# Designing a nanobody against a plasmid stabilization protein

An arginine stands out on one helix of our target, a plasmid stabilization protein from Alphaproteobacteria, its long, charged side chain set among leucines, threonines and alanines.

The target sequence: MNRIVRSALFKRQLLDITASYRERAGTAIALKFVDQIESSIGFIAATPLACAIYTQLEGKDFRKWGLKDFPVSVFFRLDESGTIILEALYAHRMDIGQRLPKDIE

The starting nanobody: EVKLVESGGGLVQPGGSLRLSCAASGSITNMYFTGWYRQTPGKQRDLVADIGSDGSTEYGDSVKGRFTISRDNTKNTVYLQMNSLKPEDTAVYYCYGFDSRFSLYWGQGTQVTVSS

In silico complex, binder last:
């Protein structure tokens, strides 16, 4: 299994989205969301190259994995050492194409 | 690694009270929210109570007015005060927490049995 690193942006987005689900939909939904994030990270760690390339930024492939029951996707890259960098977490209603390049600068 | 350990479960008569404790190894001050779920045999887990870092609380409908969640950050501990206990409160009670490293942790559970 590849080593996983969570970026500061990913961590902040995970907190913000989870807190939003808790506020708007209650703790049971927020916990289900976190559980699916953890399952998705497990899948990414096991088979990172099976996840589709979303875009290429500065010669780096950024890959995407969507959650099963939530309109949210994990964005990550695989570095030269084989480490998976979880870079961002976006809700599908956002303009990800505009946000991802700016957010990772 | 954070570890959550529940205590305070036991056998109690209907109408009685118990106080559950959930002690964290490491710092609980970084928990964004923490609380209690319970598991009745043959059923899905039910939310009992939750407390956020801002002090906000949430209770399951069947325990509102009878149970109170609180947190003592100096002792790295979350408490569940359970009053007016009923036989339907019989379950394994699990503590959980979502920490500042964005991980979800579960305790091993403590049995609460309400029976005459």
């Amino acid at each position: 299994m590849n080593r996983i690193v969570r970026s500061a942006l990913f961590k902040r987005q995970l907190l913000d989205i989870t807190a939003s689900y808790r506020e708007r939909a209650g703790t049971a939904i927020a916990l289900k969301f976190v559980d699916q994030i953890e399952s998705s990270i497990g899948f990414i760690a096991a088979t990172p190259l099976a996840c589709a390339i979303y875009t290429q930024l500065e010669g780096k492939d950024f890959r995407k994995w969507g959650l099963k029951d939530f309109p949210v996707s994990v964005f990550f890259r695989l570095d030269e050492s084989g480490t998976i960098i979880l870079e961002a977490l976006y809700a599908h209603r956002m303009d990800i194409g505009q946000r991802l390049p700016k957010d990772i600068e | 690694e954070v570890k959550l350990v529940e205590s305070g479960g036991g056998l109690v008569q209907p109408g009685g009270s118990l106080r559950l404790s959930c002690a964290a190894s490491g710092s609980i001050t970084n928990m964004y929210f923490t609380g209690w779920y319970r598991q009745t045999p043959g059923k899905q887990r039910d939310l009992v109570a939750d407390i956020g870092s801002d002090g906000s609380t949430e209770y399951g409908d069947s325990v509102k007015g009878r149970f109170t969640i609180s947190r003592d950050n100096t002792k790295n501990t979350v408490y569940l005060q359970m009053n007016s206990l009923k036989p339907e409160d019989t379950a394994v009670y699990y503590c959980y927490g979502f920490d500042s490293r964005f991980s979800l942790y579960w305790g091993q559970g403590t049995q609460v049995t309400v029976s005459s």

Every structure and outcome here is a computer prediction, and none has been measured. Residues are numbered sequentially along each chain, without an antibody numbering scheme. Each variant edits the working design, the best nanobody so far. At first that is the starting sequence, which has no reliable predicted placement on the target.

Variant 1. Tyr96→Glu puts an acid in place of a CDR3 aromatic whose contacts are unknown. Computed binding goes down. Neither version docks convincingly, so contacts cannot explain the drop.

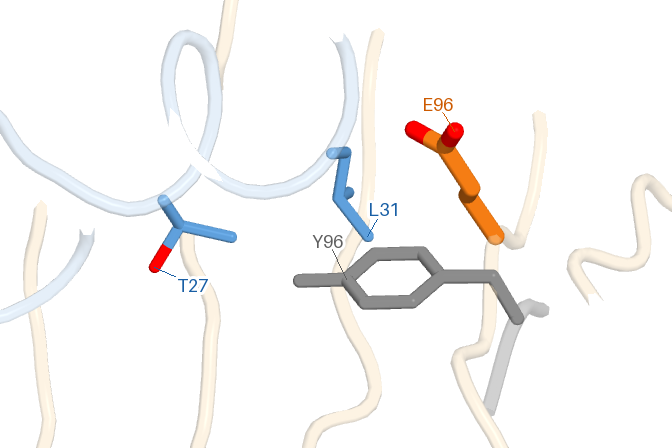
Tyr96→Glu with target Thr27 and Leu31, the old side chain in gray, the new one in orange and target residues in blue. These views use one predicted model apiece and draw its polar contacts as dashes; some don't hold up in repeat predictions, and the text doesn't count them.

Variant 2. Asp50→Asn + Tyr96→Val + Phe102→Glu removes a CDR2 charge and replaces two CDR3 rings, again with no known partners. The result is expected to be a weaker binder. Its placement stays uncertain, as does the cause.

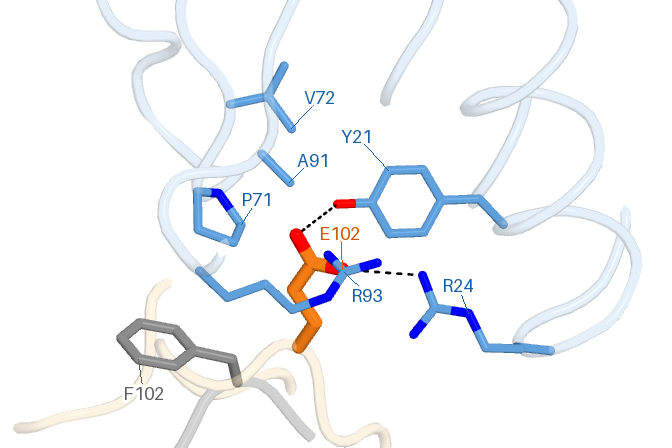
Phe102→Glu, with the old binder overlaid on the new pose, amid target Tyr21, Arg24, Pro71 and Arg93.

Variant 3. Ser56→Asn + Phe102→Val + Ser103→Phe adds an amide to CDR2 and shifts a CDR3 ring along by one position, where contacts are still undefined. It outperforms the start in silico and becomes the working design. A clear interface appears: Val102 rests against target Lys11, Leu14 and Leu15, Phe103 lies on target Arg6, and Asn56 grazes target Arg22. Valine plausibly suits the leucines, and rings pack well on arginine, but no edit can be credited alone.

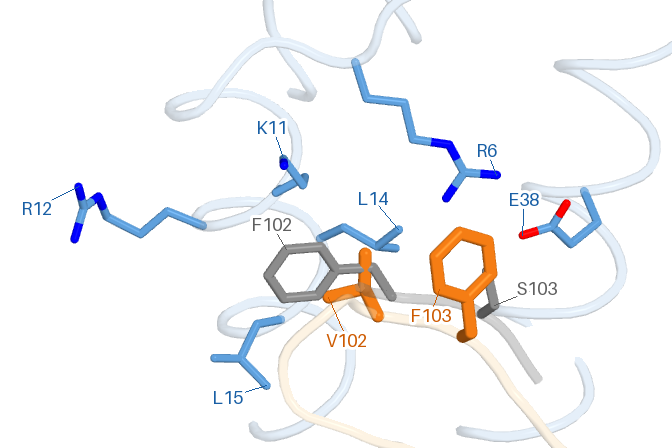
Phe102→Val + Ser103→Phe with target Arg6, Lys11, Leu14 and Leu15.

Variant 4. Asp50→Glu + Ile51→Glu + Glu58→Leu reworks CDR2. Asp50 forms a salt bridge with target Arg22 and touches target Thr27, Ile51 brushes that arginine, and Glu58 hydrogen-bonds to that threonine, including its backbone. Computed binding goes down sharply. The nanobody no longer docks reliably, perhaps because a longer acid misaligns the salt bridge or a charge at 51 disturbs the fold.

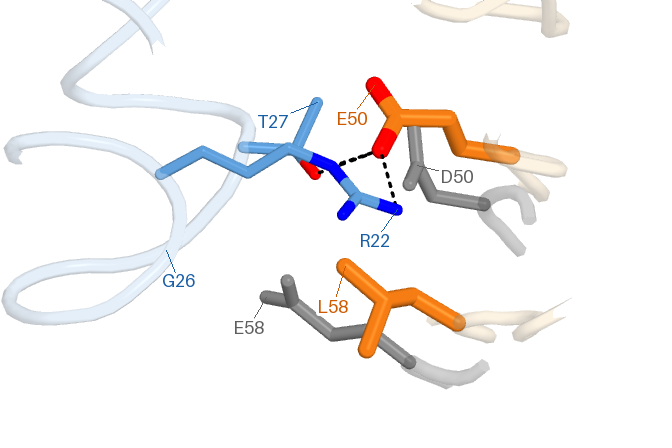
Asp50→Glu + Glu58→Leu with target Arg22, Gly26 and Thr27.

Variant 5. Phe33→Tyr + Ile51→Val + Glu58→Gly revisits two of those positions and adds a hydroxyl to a CDR1 ring that contacts target Thr18, Arg22, Thr27 and Leu31. This is expected to be a much weaker binder. No dependable placement remains. The hydroxyl may fit poorly, and glycine may loosen CDR2.

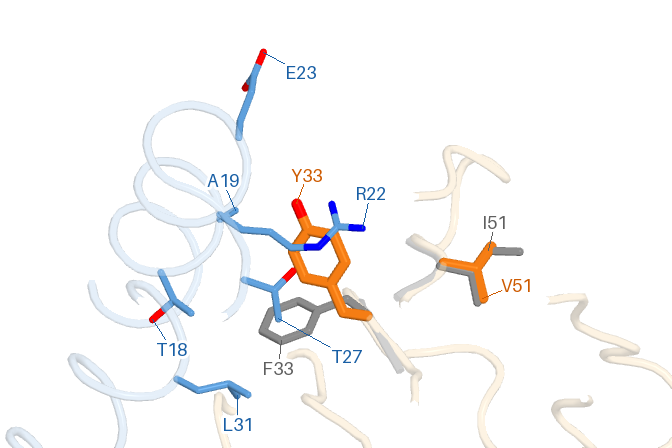
Phe33→Tyr + Ile51→Val, overlaid on the working design's pose, with target Thr18, Arg22, Thr27 and Leu31.

Variant 6. Tyr32→Trp + Phe33→Met + Val102→Phe makes position 33 flexible and enlarges two residues that both touch target Leu15. In silico, it underperforms badly. The binding mode becomes uncertain, so crowding around that leucine is only a guess.

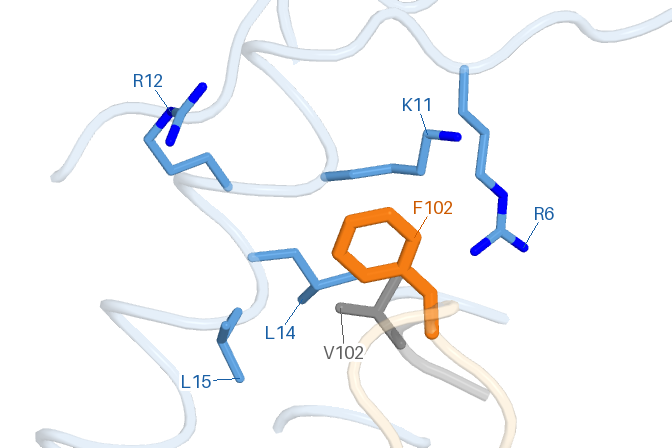
Val102→Phe, overlaid on the working design's pose, with target Lys11, Leu14 and Leu15.

Variant 7. Tyr32→Phe + Gly52→Met + Phe103→Asp edits residues that, respectively, rest on target Leu15, skim target Arg22 and cover target Arg6. Computed binding falls steeply. There is no trustworthy interface to inspect, though losing the ring at 103 may contribute.

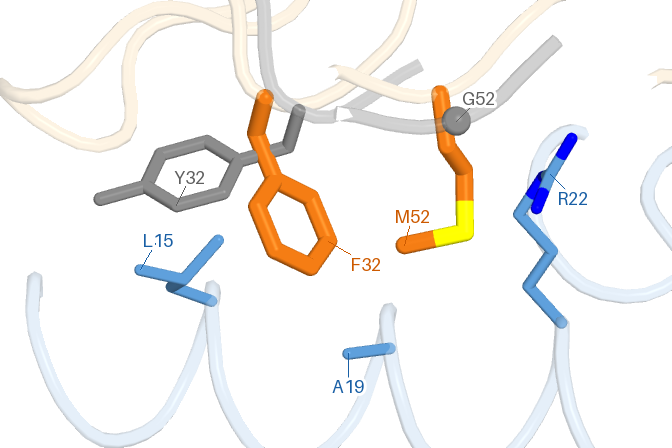
Tyr32→Phe + Gly52→Met with target Leu15, Ala19 and Arg22.

Variant 8. Gly52→Met alone adds a long side chain where glycine only just reaches target Arg22. The variant underperforms in silico. It has no settled position on the target, which suggests that methionine is hard to accommodate among these particular neighbors.

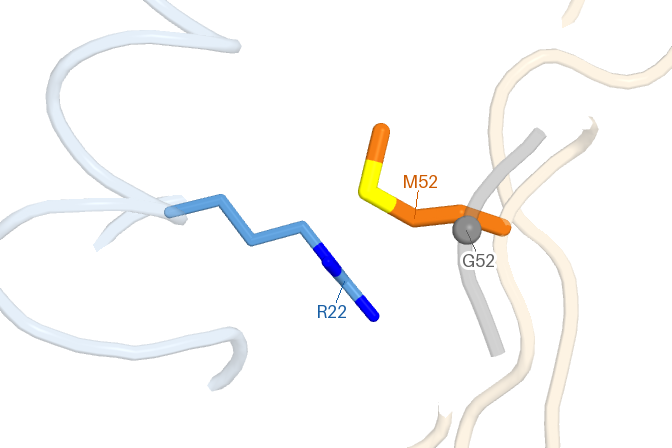
Gly52→Met with target Arg22.

Variant 9. Tyr32→Phe + Gly52→Met + Phe98→Val repeats two edits and shrinks a CDR3 residue that lies against target Thr18 and Val34. Computed binding is essentially unchanged, and the working design stays. Phe32 spans target Leu15, Thr18 and Ala19, Met52 leans on target Arg22, and Val98 grazes target Leu31. Binder Val102 trades target Lys11 for Thr18 and Val34, while binder Arg101 gains a backbone hydrogen bond to target Arg6. The companion edits apparently offset methionine's cost.

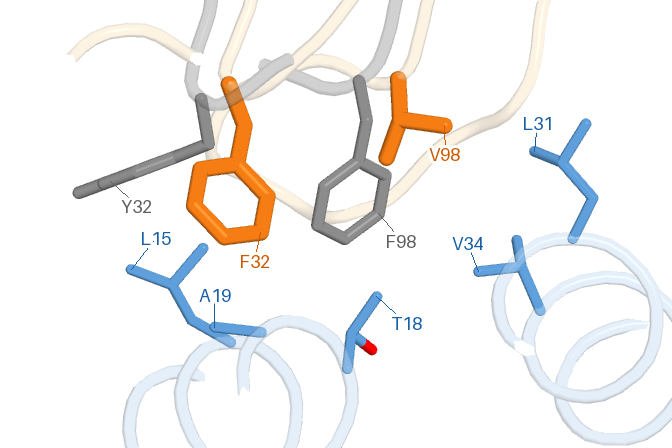
Tyr32→Phe + Phe98→Val with target Leu15, Thr18, Ala19, Leu31 and Val34.

Variant 10. Glu58→Ile + Phe98→Val + Ser100→Thr replaces the acid bonded to target Thr27, the ring on target Thr18 and Val34, and a serine with no lasting contact. Computed binding goes up substantially, and all three edits are kept. Ile58 settles against target Arg22, while Val98 and Thr100 make only glancing contacts. Binder Arg101 and Val102 shift much as in variant 9, hinting that a smaller residue at 98 lets CDR3 reseat, though each edit's share is unknown.

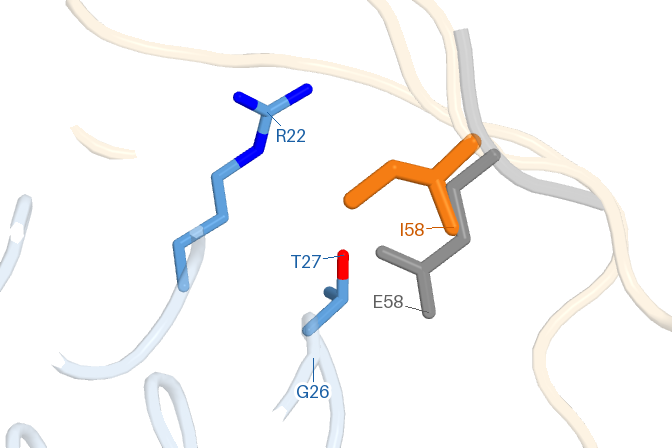
Glu58→Ile with target Arg22, Gly26 and Thr27.

Variant 11. Arg101→Asp reverses the charge of a residue whose backbone hydrogen-bonds to target Arg6. The variant is expected to be a stronger binder and becomes the working design. That bond persists, so the likely gain is electrostatic: an acid should suit the neighborhood of target Arg6 and Lys11 better than another positive charge.

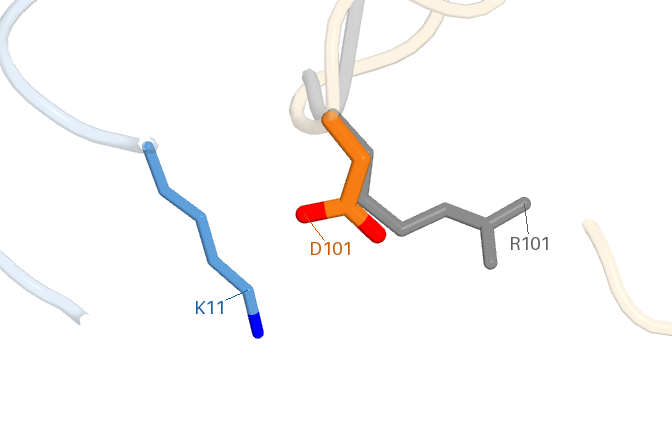
Arg101→Asp with target Lys11.

Variant 12. Tyr32→Leu + Gly52→Met + Tyr96→His alters all three loops. On the target, Tyr32 touches Leu15 and Ala19, Gly52 skims Arg22, and Tyr96 meets Thr27 and Leu31. Computed binding holds about level, so nothing is carried forward. Leu32 adds target Thr18 and Met52 covers target Ala19 and Arg22, but His96 loses target Thr27. Gains and losses may cancel.

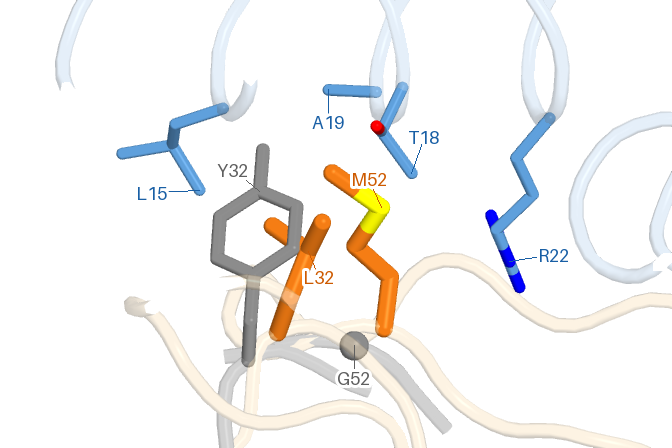
Tyr32→Leu + Gly52→Met with target Leu15, Thr18, Ala19 and Arg22.

Variant 13. Phe33→Tyr + Thr100→Ser + Phe103→Tyr trims a residue that brushes target Leu15 and adds hydroxyls to two rings, the first on target Thr18, Arg22 and Leu31, the second on target Arg6. It underperforms in silico. Tyr103 gains a hydrogen bond to target Arg6, but Tyr33 exchanges target Thr18 and Leu31 for Ala19. The lost packing may outweigh the new bond.

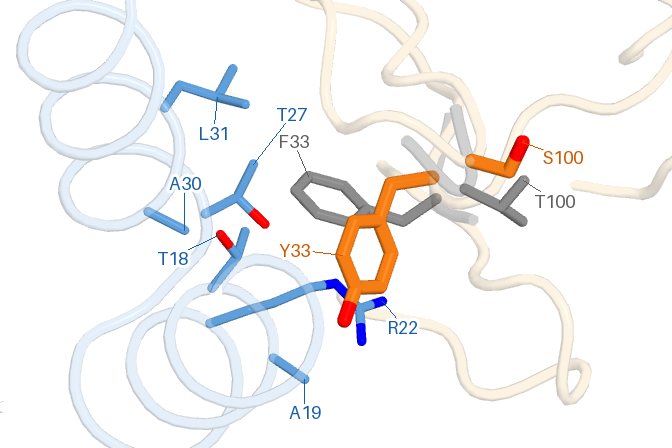
Phe33→Tyr + Thr100→Ser with target Thr18, Ala19, Arg22 and Leu31.

Variant 14. Asp50→Gln + Asn56→Trp + Ile58→Asp changes three partners of target Arg22, which supply a salt bridge, a backbone hydrogen bond and packing, respectively. A weaker binder is expected. Trp56 lies on the arginine, but Gln50 and Asp58 reach only target Thr27, the latter faintly. A large ring seems insufficient to replace those interactions.

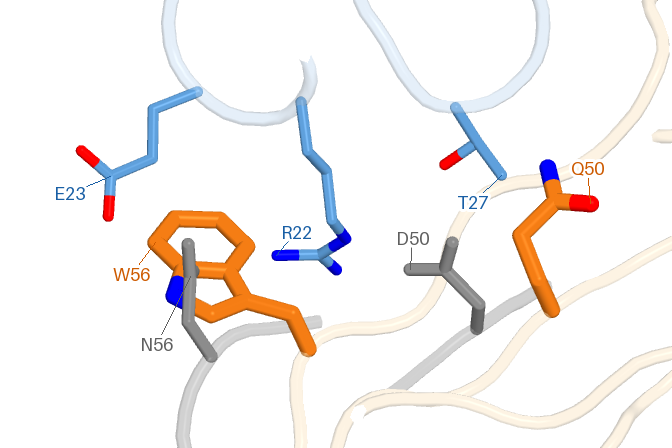
Asp50→Gln + Asn56→Trp with target Arg22, Glu23 and Thr27.

Variant 15. Tyr96→Ser + Asp101→Leu + Val102→Met replaces the ring on target Thr27 and Leu31, the acid beside target Arg6, and the valine among target Leu14, Leu15, Thr18 and Val34. Computed binding drops a long way. Ser96 scarcely reaches target Leu31 and Met102 loses target Val34, while Leu101 keeps the backbone bond. Thinner packing and the missing charge could both matter.

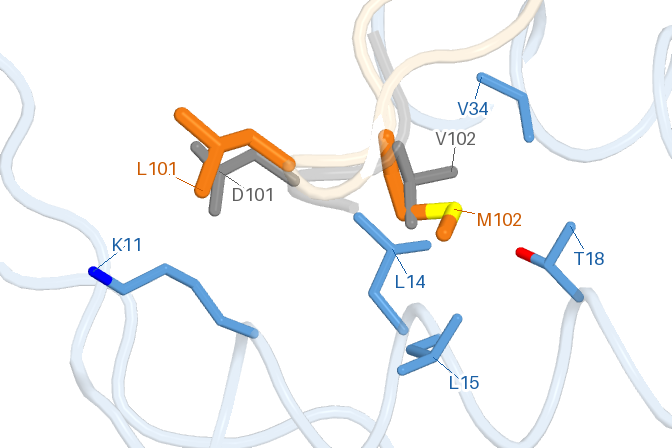
Asp101→Leu + Val102→Met with target Lys11, Leu14, Leu15, Thr18 and Val34.

Variant 16. Asp50→Gln + Ile58→Gln + Leu104→Asn puts amides at two positions touching target Arg22 and at one in light contact with target Leu31, Val34 and Asp35. It underperforms by a wide margin in silico. The amides hydrogen-bond to target Arg22, Thr27 and Asp35, respectively, but the salt bridge is gone. Polar groups must shed water to pair up, so these bonds may not repay the lost charge and nonpolar surface.

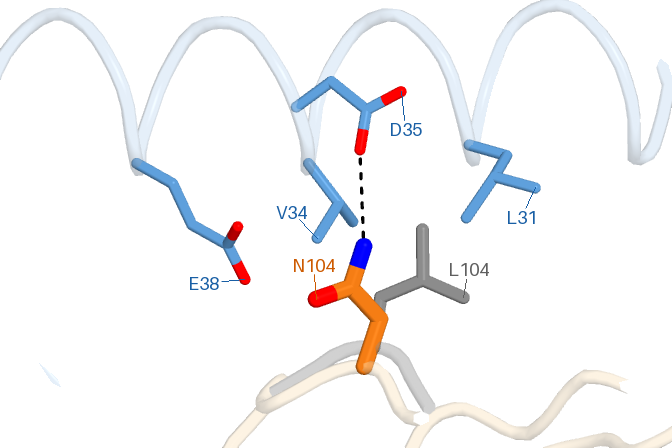
Leu104→Asn with target Leu31, Val34, Asp35 and Glu38.

Variant 17. Phe103→Glu swaps the ring lying on target Arg6 for an acid. Computed binding goes down. Glu103 forms a salt bridge with that arginine but also sits near target Glu38, and repulsion plus lost ring packing probably outweighs the attraction.

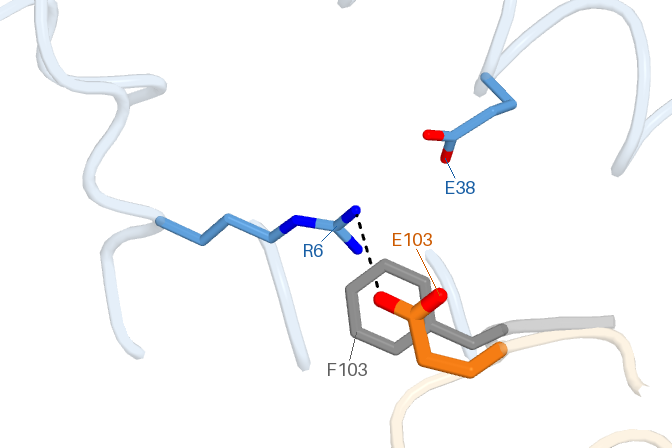
Phe103→Glu with target Arg6 and Glu38.

Variant 18. Asp101→Ile places a branched, nonpolar side chain on the backbone that bonds to target Arg6. This is expected to be a weaker binder. The bond disappears, and Ile101 only skims target Arg6 and Leu14, consistent with a position that favors negative charge over hydrophobic bulk.

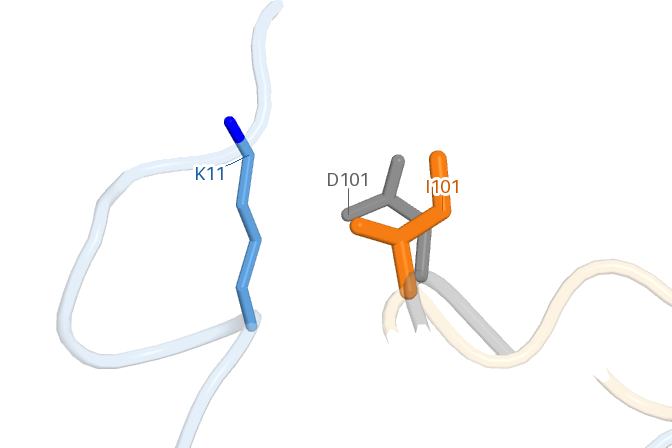
Asp101→Ile with target Lys11.

Variant 19. Tyr32→Leu + Gly52→Met + Asp54→Ser changes the ring on target Leu15 and Ala19, the glycine near target Arg22, and a CDR2 acid with no stable partner. It outperforms the working design in silico and replaces it. Leu32 adds target Thr18, Met52 stretches across target Ala19, Arg22 and Glu23, and binder Asn56 gains another hydrogen bond to that arginine. Unlike variant 12, this one keeps Tyr96 and removes Asp54, so preserved packing or less repulsion from target Glu23 could explain the difference.

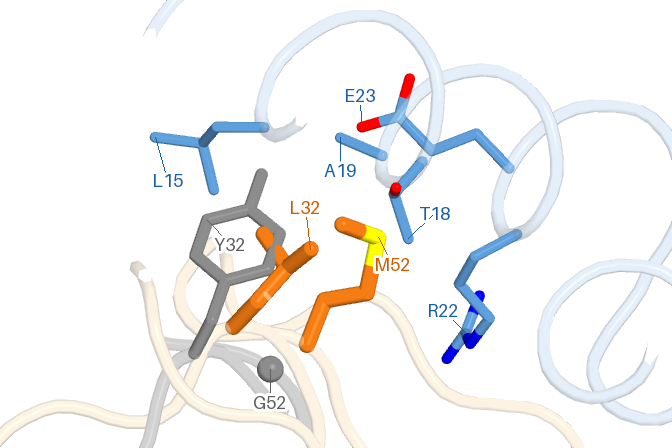
Tyr32→Leu + Gly52→Met with target Leu15, Thr18, Ala19, Arg22 and Glu23.

Variant 19 is the best design overall and is expected to be a much stronger binder than the start. It carries Tyr32→Leu + Gly52→Met + Asp54→Ser + Ser56→Asn + Glu58→Ile + Phe98→Val + Ser100→Thr + Arg101→Asp + Phe102→Val + Ser103→Phe.

The final sequence: EVKLVESGGGLVQPGGSLRLSCAASGSITNMLFTGWYRQTPGKQRDLVADIMSSGNTIYGDSVKGRFTISRDNTKNTVYLQMNSLKPEDTAVYYCYGVDTDVFLYWGQGTQVTVSS

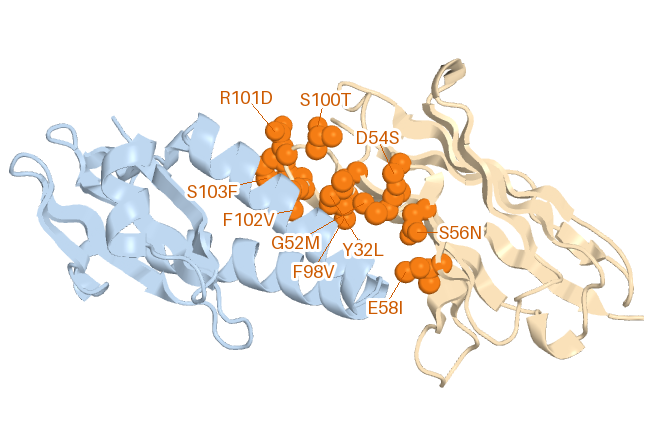
The final complex, with the target in pale blue, the binder in pale orange and side chains that differ from the start as orange spheres.

The predictions favor a binder that surrounds target Arg22 with a salt bridge from Asp50, hydrogen bonds from Asn56, and nonpolar packing from Phe33, Met52 and Ile58. Methionine at 52 depends on context: it lowers computed binding when tried alone and is carried forward only alongside other edits.

Along the target's nonpolar helical surface, they favor moderately sized aliphatic side chains, with Leu32 on target Leu15, Thr18 and Ala19, Val102 on target Leu14, Thr18 and Val34, and a compact valine at binder position 98. Binder Phe33, Tyr37, Tyr96 and Leu104 enclose target Leu31. Near target Arg6, single edits support an acid at binder position 101 and phenylalanine at 103.

The models disfavor an acid at binder position 96 or 103, and arginine or isoleucine at 101. Combined edits also argue, less directly, against replacing Asp50 or Phe33, enlarging Val102, or trading nonpolar packing for extra hydrogen bonds.